# Designing an antibody Fv against NusB

The target was the transcription antitermination protein NusB from Alphaproteobacteria, or possibly one domain of it: MKVKRNARLAAVQVIFQYYFSKSDINKIISDFSNLNEDSLKKKKYNSYDKKLFKKIVLGVCNNQNKIKLLIENNLSENWFYERVDPTMRSIISLGVYELSFCENTPHNVIIDEYVSIAGLFFNKTNTGFVNGILDTISKIIRENEGN

The starting Fv comprised a heavy and a light variable domain: VH: DVQLQESGPSLVKPSQTLSLTCSVTGDSIKNSRWSWIRKFPGNRLEYMGYVYSNGSTFYNPSLKSRISITRDTSKNQYYLDLNSVTTEDTATYYCANGLFSYWGQGTLVTVSA VL: DIVLTQSPATLSVTPGNSVSLSCRASQSIGQYLHWYQQKSHESPRLLIKFSFIPKSGIPSRFSGSGSGTDFTLSINSVETEDFGMYFCQQSYTKNRTFGGGTKLEIK

This is the structural model for those sequences.
Amino acid sequence: MKVKRNARLAAVQVIFQYYFSKSDINKIISDFSNLNEDSLKKKKYNSYDKKLFKKIVLGVCNNQNKIKLLIENNLSENWFYERVDPTMRSIISLGVYELSFCENTPHNVIIDEYVSIAGLFFNKTNTGFVNGILDTISKIIRENEGN
Amino acid sequence: DVQLQESGPSLVKPSQTLSLTCSVTGDSIKNSRWSWIRKFPGNRLEYMGYVYSNGSTFYNPSLKSRISITRDTSKNQYYLDLNSVTTEDTATYYCANGLFSYWGQGTLVTVSA
Amino acid sequence: DIVLTQSPATLSVTPGNSVSLSCRASQSIGQYLHWYQQKSHESPRLLIKFSFIPKSGIPSRFSGSGSGTDFTLSINSVETEDFGMYFCQQSYTKNRTFGGGTKLEIK
Repeated sequence: MKVKRNARLAAVQVIFQYYFSKSDINKIISDFSNLNEDSLKKKKYNSYDKKLFKKIVLGVCNNQNKIKLLIENNLSENWFYERVDPTMRSIISLGVYELSFCENTPHNVIIDEYVSIAGLFFNKTNTGFVNGILDTISKIIRENEGN
Repeated sequence: DVQLQESGPSLVKPSQTLSLTCSVTGDSIKNSRWSWIRKFPGNRLEYMGYVYSNGSTFYNPSLKSRISITRDTSKNQYYLDLNSVTTEDTATYYCANGLFSYWGQGTLVTVSA
Repeated sequence: DIVLTQSPATLSVTPGNSVSLSCRASQSIGQYLHWYQQKSHESPRLLIKFSFIPKSGIPSRFSGSGSGTDFTLSINSVETEDFGMYFCQQSYTKNRTFGGGTKLEIK
């Protein structure tokens, strides 16, 4: 689904900016929405699911410490959340949010979407890491796979 | 949707074995954990144990060797046997899935002479 | 065994007011703490799993927080259907344990 993938990719960019700038998330969302509307008037940018975008961006921001703890408790012993690349942290945080709060979206769809987005920025080793983390968290909180 | 339903006797005499059945629809008991929980008079909940997809079990140490949880995957049912009951085993018994997202309606079992 | 201590035992509230229910674990359990509601003559109903994740279909006025040993269930603007028993439960160990419960009743 292109409009939902576009929303997720946009959310990665916005969460990345939020982590770095500590600016008001509503201003960042507003600035992004205004820029995207101008591009649509010029027919340069793809449409995106605005409802999904706002939900997952605000969801991560409102739950950032809780999501951080959930990720940290399930990273391998050789990785710490603060050492993860900021773009990768944004991708993982959004994936964990959707796995946690978007029960109607199948876990394999969520994982595939964020691994695909990670592939735009990172090599196969790093996308494999994203896949491993999201798969582990999915099995813990979704109870839908064997052990 | 997943549904669980307890069945079995409502009255058991002391020293007998309490036997209950949980019938599951909407999911296969071949996967995940399937649990028994009981609620005593006075609103105290006690986890009793589970049977897991590979057939292994966990039992609350407080129940020692009195408890057995088994399953029949062909009937999609799992079972509780509690031996040597006393009046202190009077409770409402529930079956539930592994994260307790779905519970049966509960069945009150009274242990009385 | 991990002991979960819930407080207060009883909480009287006027509908429309907000309340917080406490659950304290005898040792760190990370975020492996879950909240249930049980009304008279009903089975327990999962509200919040893993400290902060609401089950699908749970009203947004219910929220959870906490990690380690101290956990809170918050109910913003209590409604008349919210009265009943509330239990916390840990899944950190195989031997799951429950708190003693908090009764939420009309003032």

The site combined helical NusB residues, including K66, L70, F101, I140 and I141, with the loop glutamates E103 and E143. Numbering is sequential along each chain, not by antibody convention. All structures and outcomes here were predicted, and no binding was measured. Each trial was compared with the parent, the best design up to that point.

## Trial 1

Light-chain Y32F + S56N altered a tyrosine grazing NusB N74 and I140, and a serine that lay against NusB E103 with a backbone hydrogen bond. The pair was computed to be strongly unfavorable, leaving no reliable binding pose. Asparagine may have crowded E103, though the lost tyrosine hydroxyl could also have mattered.

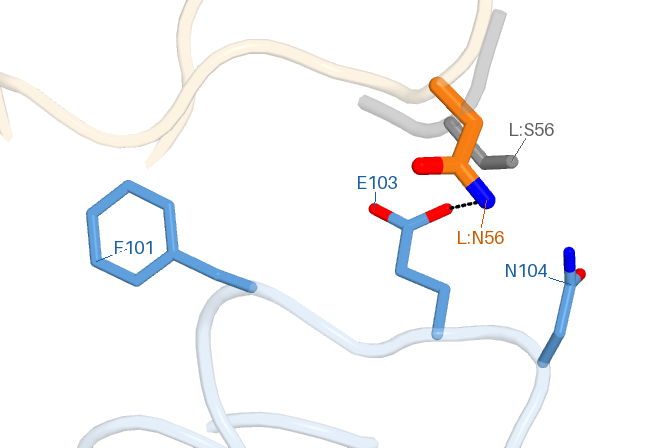
Light-chain S56N near NusB F101, E103 and N104, with the old side chain gray, the new one orange and the target blue. Dashes in these pictures mark polar contacts in a single prediction; only those that persist from model to model count as bonds in the text.

## Trial 2

Heavy-chain L99P was combined with light-chain F52Y + P54K. L99 met NusB E143 through packing and a backbone hydrogen bond; F52 rested on NusB N63, K66 and F101, and P54 on F101. The computed effect was highly unfavorable, and the pose became uncertain. Proline lacks an amide hydrogen and restricts the backbone, one possible cause among three.

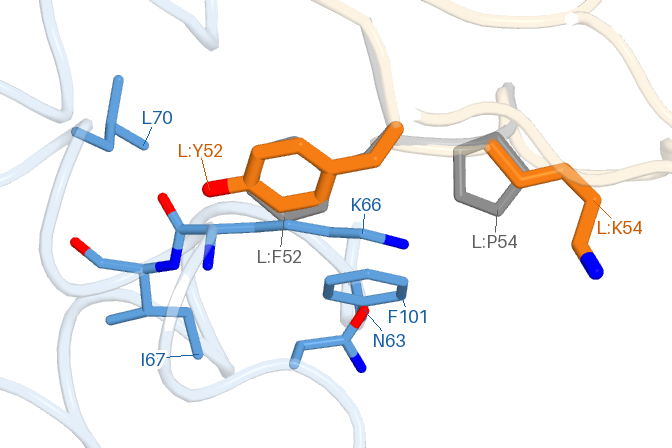
Light-chain F52Y + P54K laid onto the parent's pose, near NusB N63, K66 and F101.

## Trial 3

Heavy-chain Y52Q + light-chain I53S replaced a tyrosine skimming NusB G146 and N147 and an isoleucine packed against NusB S100. This was computed to be very unfavorable, with no dependable placement of the Fv. Both changes exchanged nonpolar surface for smaller polar groups, perhaps weakening packing.

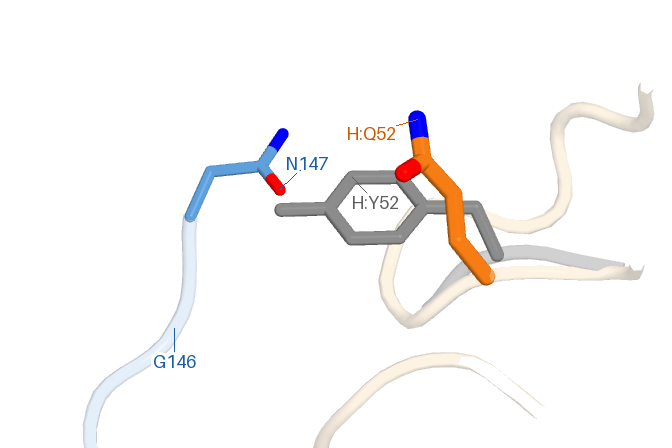
Heavy-chain Y52Q laid onto the parent's pose, near NusB G146 and N147.

## Trial 4

Heavy-chain L99F accompanied light-chain Y32F + K49L. L99 contacted NusB E143, Y32 brushed N74 and I140, and K49 formed a salt bridge with E103 and a hydrogen bond to the I141 backbone. The combination was computed to be strongly unfavorable, its pose unresolved. Leucine can make neither of lysine's polar interactions, a plausible but unisolated cost.

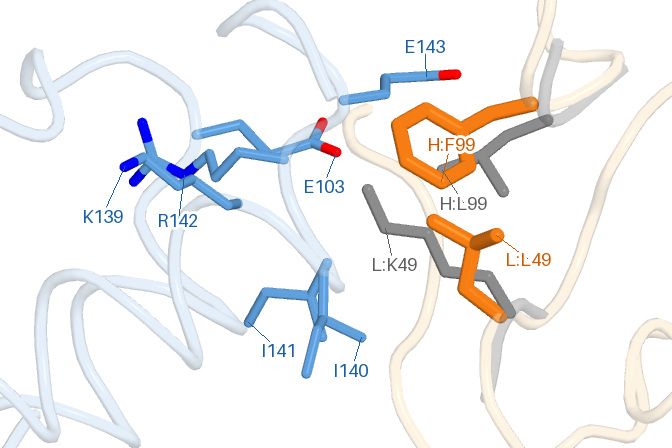
Heavy-chain L99F + light-chain K49L laid onto the parent's pose, near NusB E103, I141 and E143.

## Trial 5

Heavy-chain S101H + light-chain F50E changed a serine hydrogen-bonded to NusB E143 and a phenylalanine covering NusB I140 and I141. The computed result was sharply unfavorable, and no trustworthy complex emerged. A carboxylate is costly to bury against isoleucines, making F50E the likelier culprit.

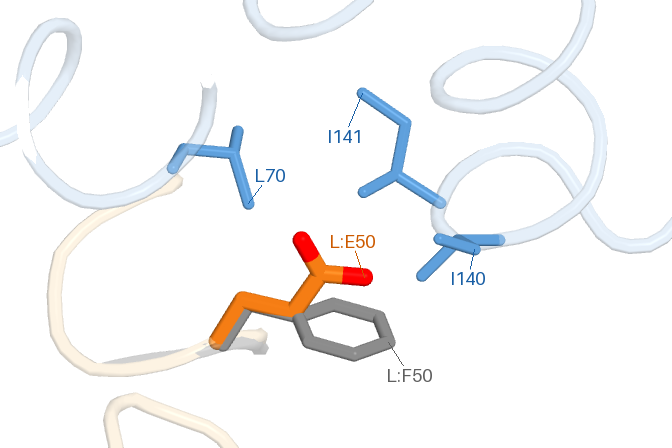
Light-chain F50E laid onto the parent's pose, near NusB L70, I140 and I141.

## Trial 6

Heavy-chain G98A + light-chain F50V altered a glycine at the fringe of NusB E143 and the same ring over I140 and I141. These changes were computed to be highly unfavorable, leaving the Fv's position in doubt. Valine, though hydrophobic, may have covered too little, or alanine may have strained the heavy-chain loop.

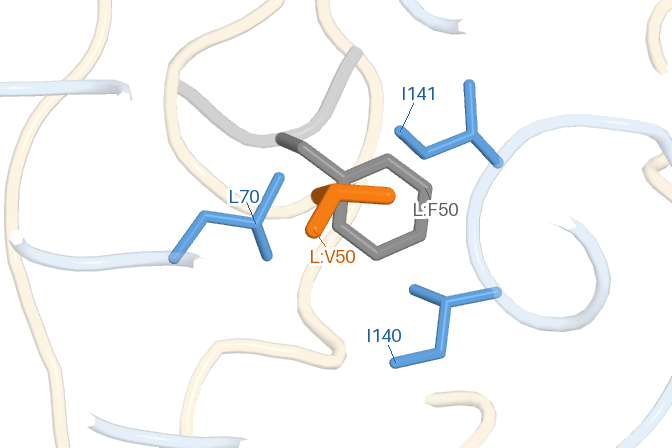
Light-chain F50V near NusB L70, I140 and I141.

## Trial 7

In heavy-chain S101A + light-chain T93K, the serine had hydrogen-bonded to NusB E143, while the threonine had no stable contact. The pair was computed to be about neutral, and the parent was kept. Neither new residue engaged NusB, suggesting that the serine's hydrogen bond was dispensable.

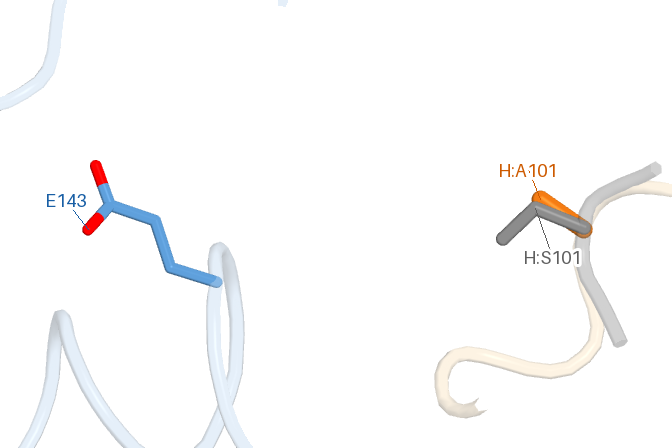
Heavy-chain S101A near NusB E143.

## Trial 8

Heavy-chain S32G + light-chain G30Q changed two residues without lasting target contacts. The pair was computed to be favorable and became the parent.

Light-chain Q30 packed against NusB N73, while heavy-chain G32 made no steady contact. Heavy-chain L99 shifted from NusB E143 to N144, and light-chain R96 gained a hydrogen bond to the N147 backbone. Glutamine's reach plausibly extended the interface, although glycine may have helped by letting its loop adjust.

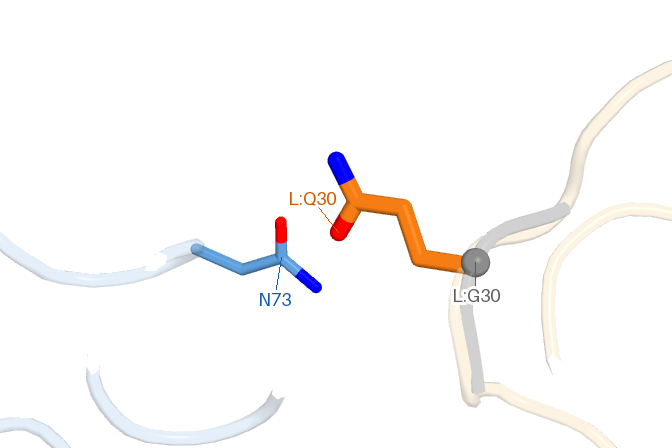
Light-chain G30Q beside NusB N73.

## Trial 9

Light-chain F50E + I53L + S91N replaced the ring on NusB I140 and I141, an isoleucine now against S100 and I141, and a serine just reaching N147. The set was computed to be very unfavorable, with no credible pose. As in trial 5, placing a charge against hydrophobic side chains was a likely liability.

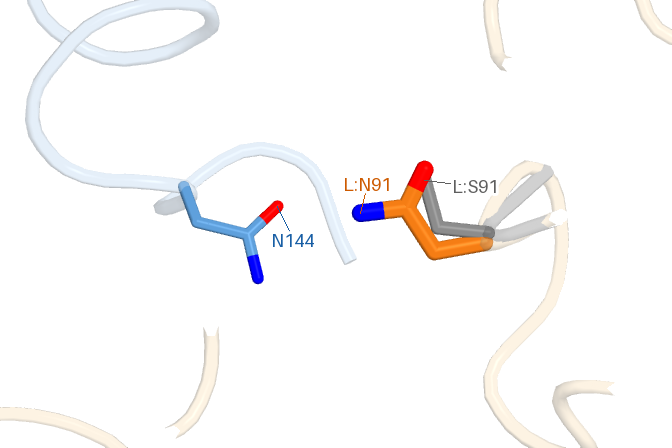
Light-chain S91N laid onto the parent's pose, near NusB N144.

## Trial 10

Heavy-chain R33H was joined by light-chain I53V + Y92R. R33 grazed NusB N144, E145 and N147; I53 packed against S100 and I141; and the Y92 backbone hydrogen-bonded to N147. The computed outcome was strongly unfavorable, and the arrangement became unreliable. Histidine would offer less positive charge near an acidic loop, and valine less packing, but neither was tested alone.

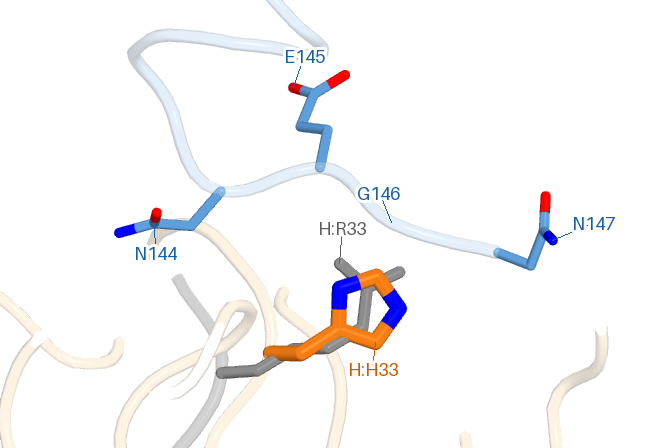
Heavy-chain R33H near NusB N144, E145, G146 and N147.

## Trial 11

Light-chain Y32R + P54R + K55R introduced three arginines. Y32 now packed against NusB I140, P54 rested on F101, and K55 skimmed E103. Together they were computed to be favorable and were carried forward.

R32 hydrogen-bonded to NusB N74, whereas R54 and R55 only brushed F101 and E103, respectively. Light-chain I53 moved from NusB I141 to F101, and heavy-chain L99 regained packing with E143. Hydrogen bonds from light-chain G64 to NusB K66 and from R96 to N147 disappeared. A long donor reaching N74 may explain the gain, though added positive charge near E103 could have contributed.

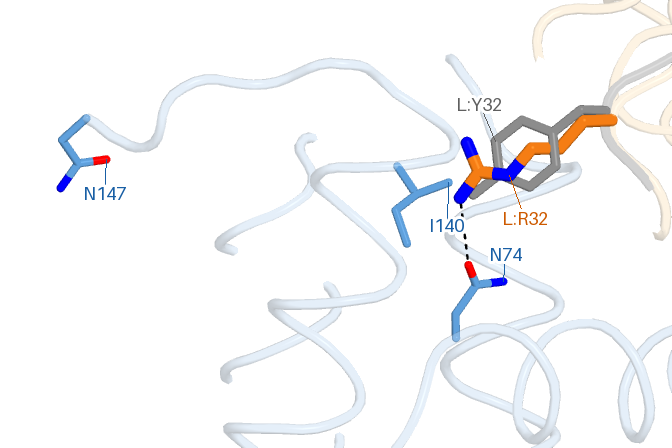
Light-chain Y32R near NusB N74, I140 and N147.

## Trial 12

Heavy-chain G32A + G98T came with light-chain F52I. Both glycines lightly touched NusB E143, while F52 lay across N63, K66, I67 and F101. The trio was computed to be highly unfavorable, without a convincing pose. Branched isoleucine may have fitted poorly where a flat ring had been, and replacing glycines may have constrained the loops.

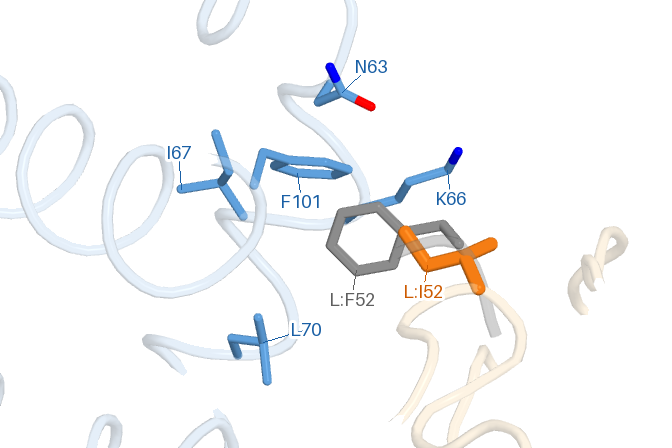
Light-chain F52I near NusB N63, K66, I67 and F101.

## Trial 13

Heavy-chain G32D + light-chain F52Y + R54H altered the glycine near NusB E143, the ring spanning N63, K66, I67 and F101, and the arginine grazing F101. The computed effect was severely unfavorable, and the binding mode became uncertain. Aspartate may have repelled E143, or the added hydroxyl may have lacked room.

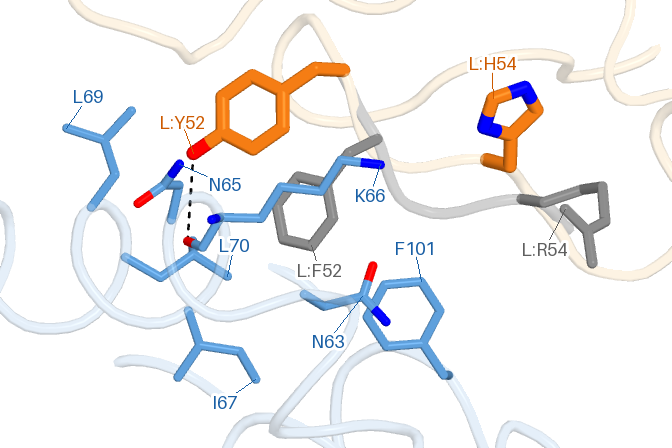
Light-chain F52Y + R54H near NusB N63, K66, I67 and F101.

## Trial 14

Light-chain F52W + S56Y enlarged that same ring and the serine nestled against NusB E103. The pair was computed to be strongly unfavorable. W52 retained all of phenylalanine's partners, and light-chain K49 recovered a salt bridge to E103. However, Y56 lost the backbone hydrogen bond and only skimmed NusB E103 and N104. Bulk at position 56 probably hurt, though tryptophan could not be cleared.

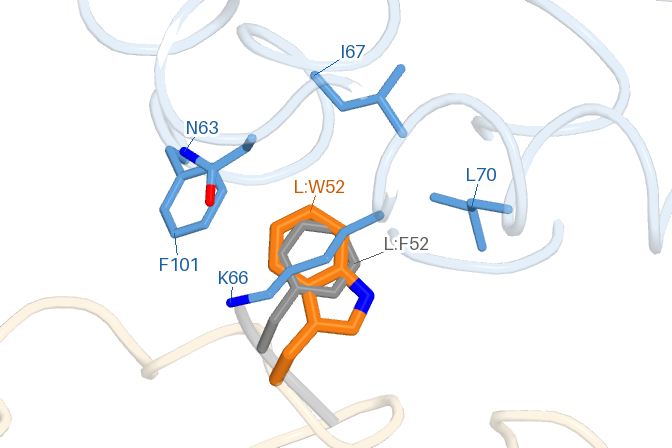
Light-chain F52W near NusB N63, K66, I67 and F101.

## Trial 15

Heavy-chain K30T + light-chain Y92F changed residues that had no persistent NusB contact in this parent. The computed effect was essentially neutral, so neither was adopted. Both replacements also stayed clear of the target, which probably explained the tolerance.

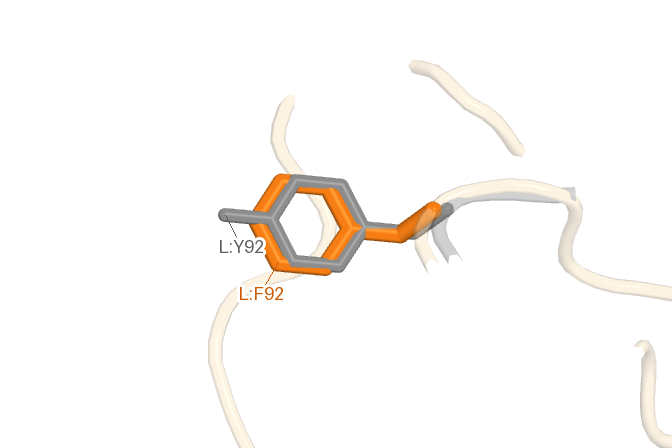
Light-chain Y92F, with no target residue close enough to be drawn.

## Trial 16

Light-chain F52G + S56Y removed the ring over NusB N63, K66, I67 and F101 and enlarged the serine at E103. This was computed to be very unfavorable. Unlike trial 14, which shared S56Y, it yielded no reliable pose, suggesting that a large side chain at position 52 helped seat the Fv.

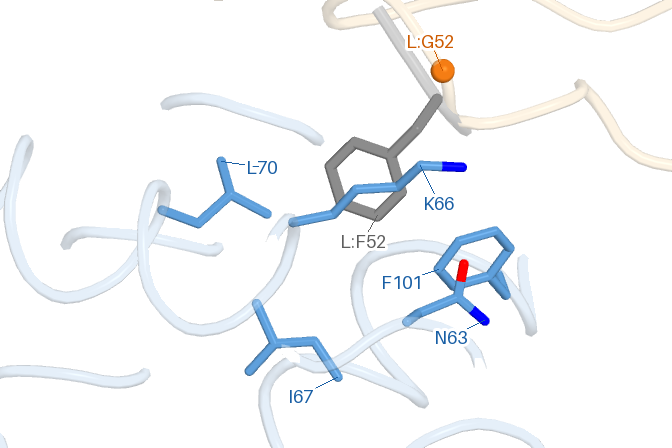
Light-chain F52G near NusB N63, K66, I67 and F101.

## What the predictions favor

The best design came from trial 11, carrying heavy-chain S32G and light-chain G30Q + Y32R + P54R + K55R: VH: DVQLQESGPSLVKPSQTLSLTCSVTGDSIKNGRWSWIRKFPGNRLEYMGYVYSNGSTFYNPSLKSRISITRDTSKNQYYLDLNSVTTEDTATYYCANGLFSYWGQGTLVTVSA VL: DIVLTQSPATLSVTPGNSVSLSCRASQSIQQRLHWYQQKSHESPRLLIKFSFIRRSGIPSRFSGSGSGTDFTLSINSVETEDFGMYFCQQSYTKNRTFGGGTKLEIK

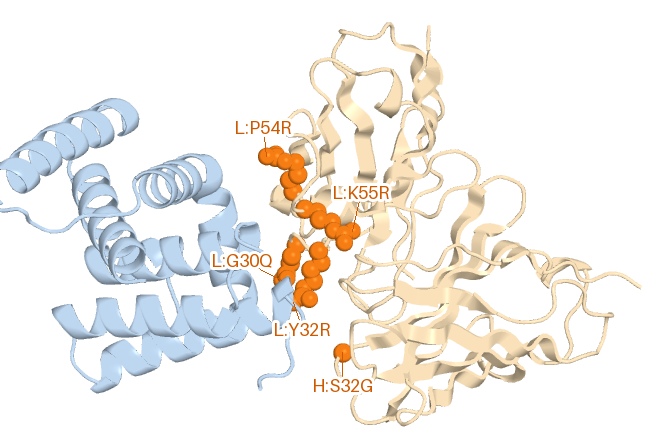
The final complex, with NusB pale blue, the Fv pale orange and side chains differing from the start as orange spheres.

This design was computed to be far more favorable than the start, with a confidently modelled interface. Because changes came in groups, individual preferences remain inferences.

The predictions favor a nonpolar light-chain core: F50 on NusB I140 and I141, F52 across N63, K66, I67 and F101, and I53 on S100 and F101. Every variant altering these residues fared much worse. Beside them, small S56 suited NusB E103, and K49 donated a hydrogen bond to the I141 backbone.

At the rim, they favor long polar light-chain residues: Q30 against NusB N73, Q31 bonding to the K66 and L70 backbone, and R32 reaching N74. The heavy chain held NusB's acidic tail, with R33 forming a salt bridge to E143, Y52 hydrogen-bonding to E145, and L99 packing against R142 and E143.

They argue against charging or shrinking light-chain F50, reshaping F52 or I53, enlarging S56, and, more tentatively, replacing the heavy-chain glycines near NusB E143.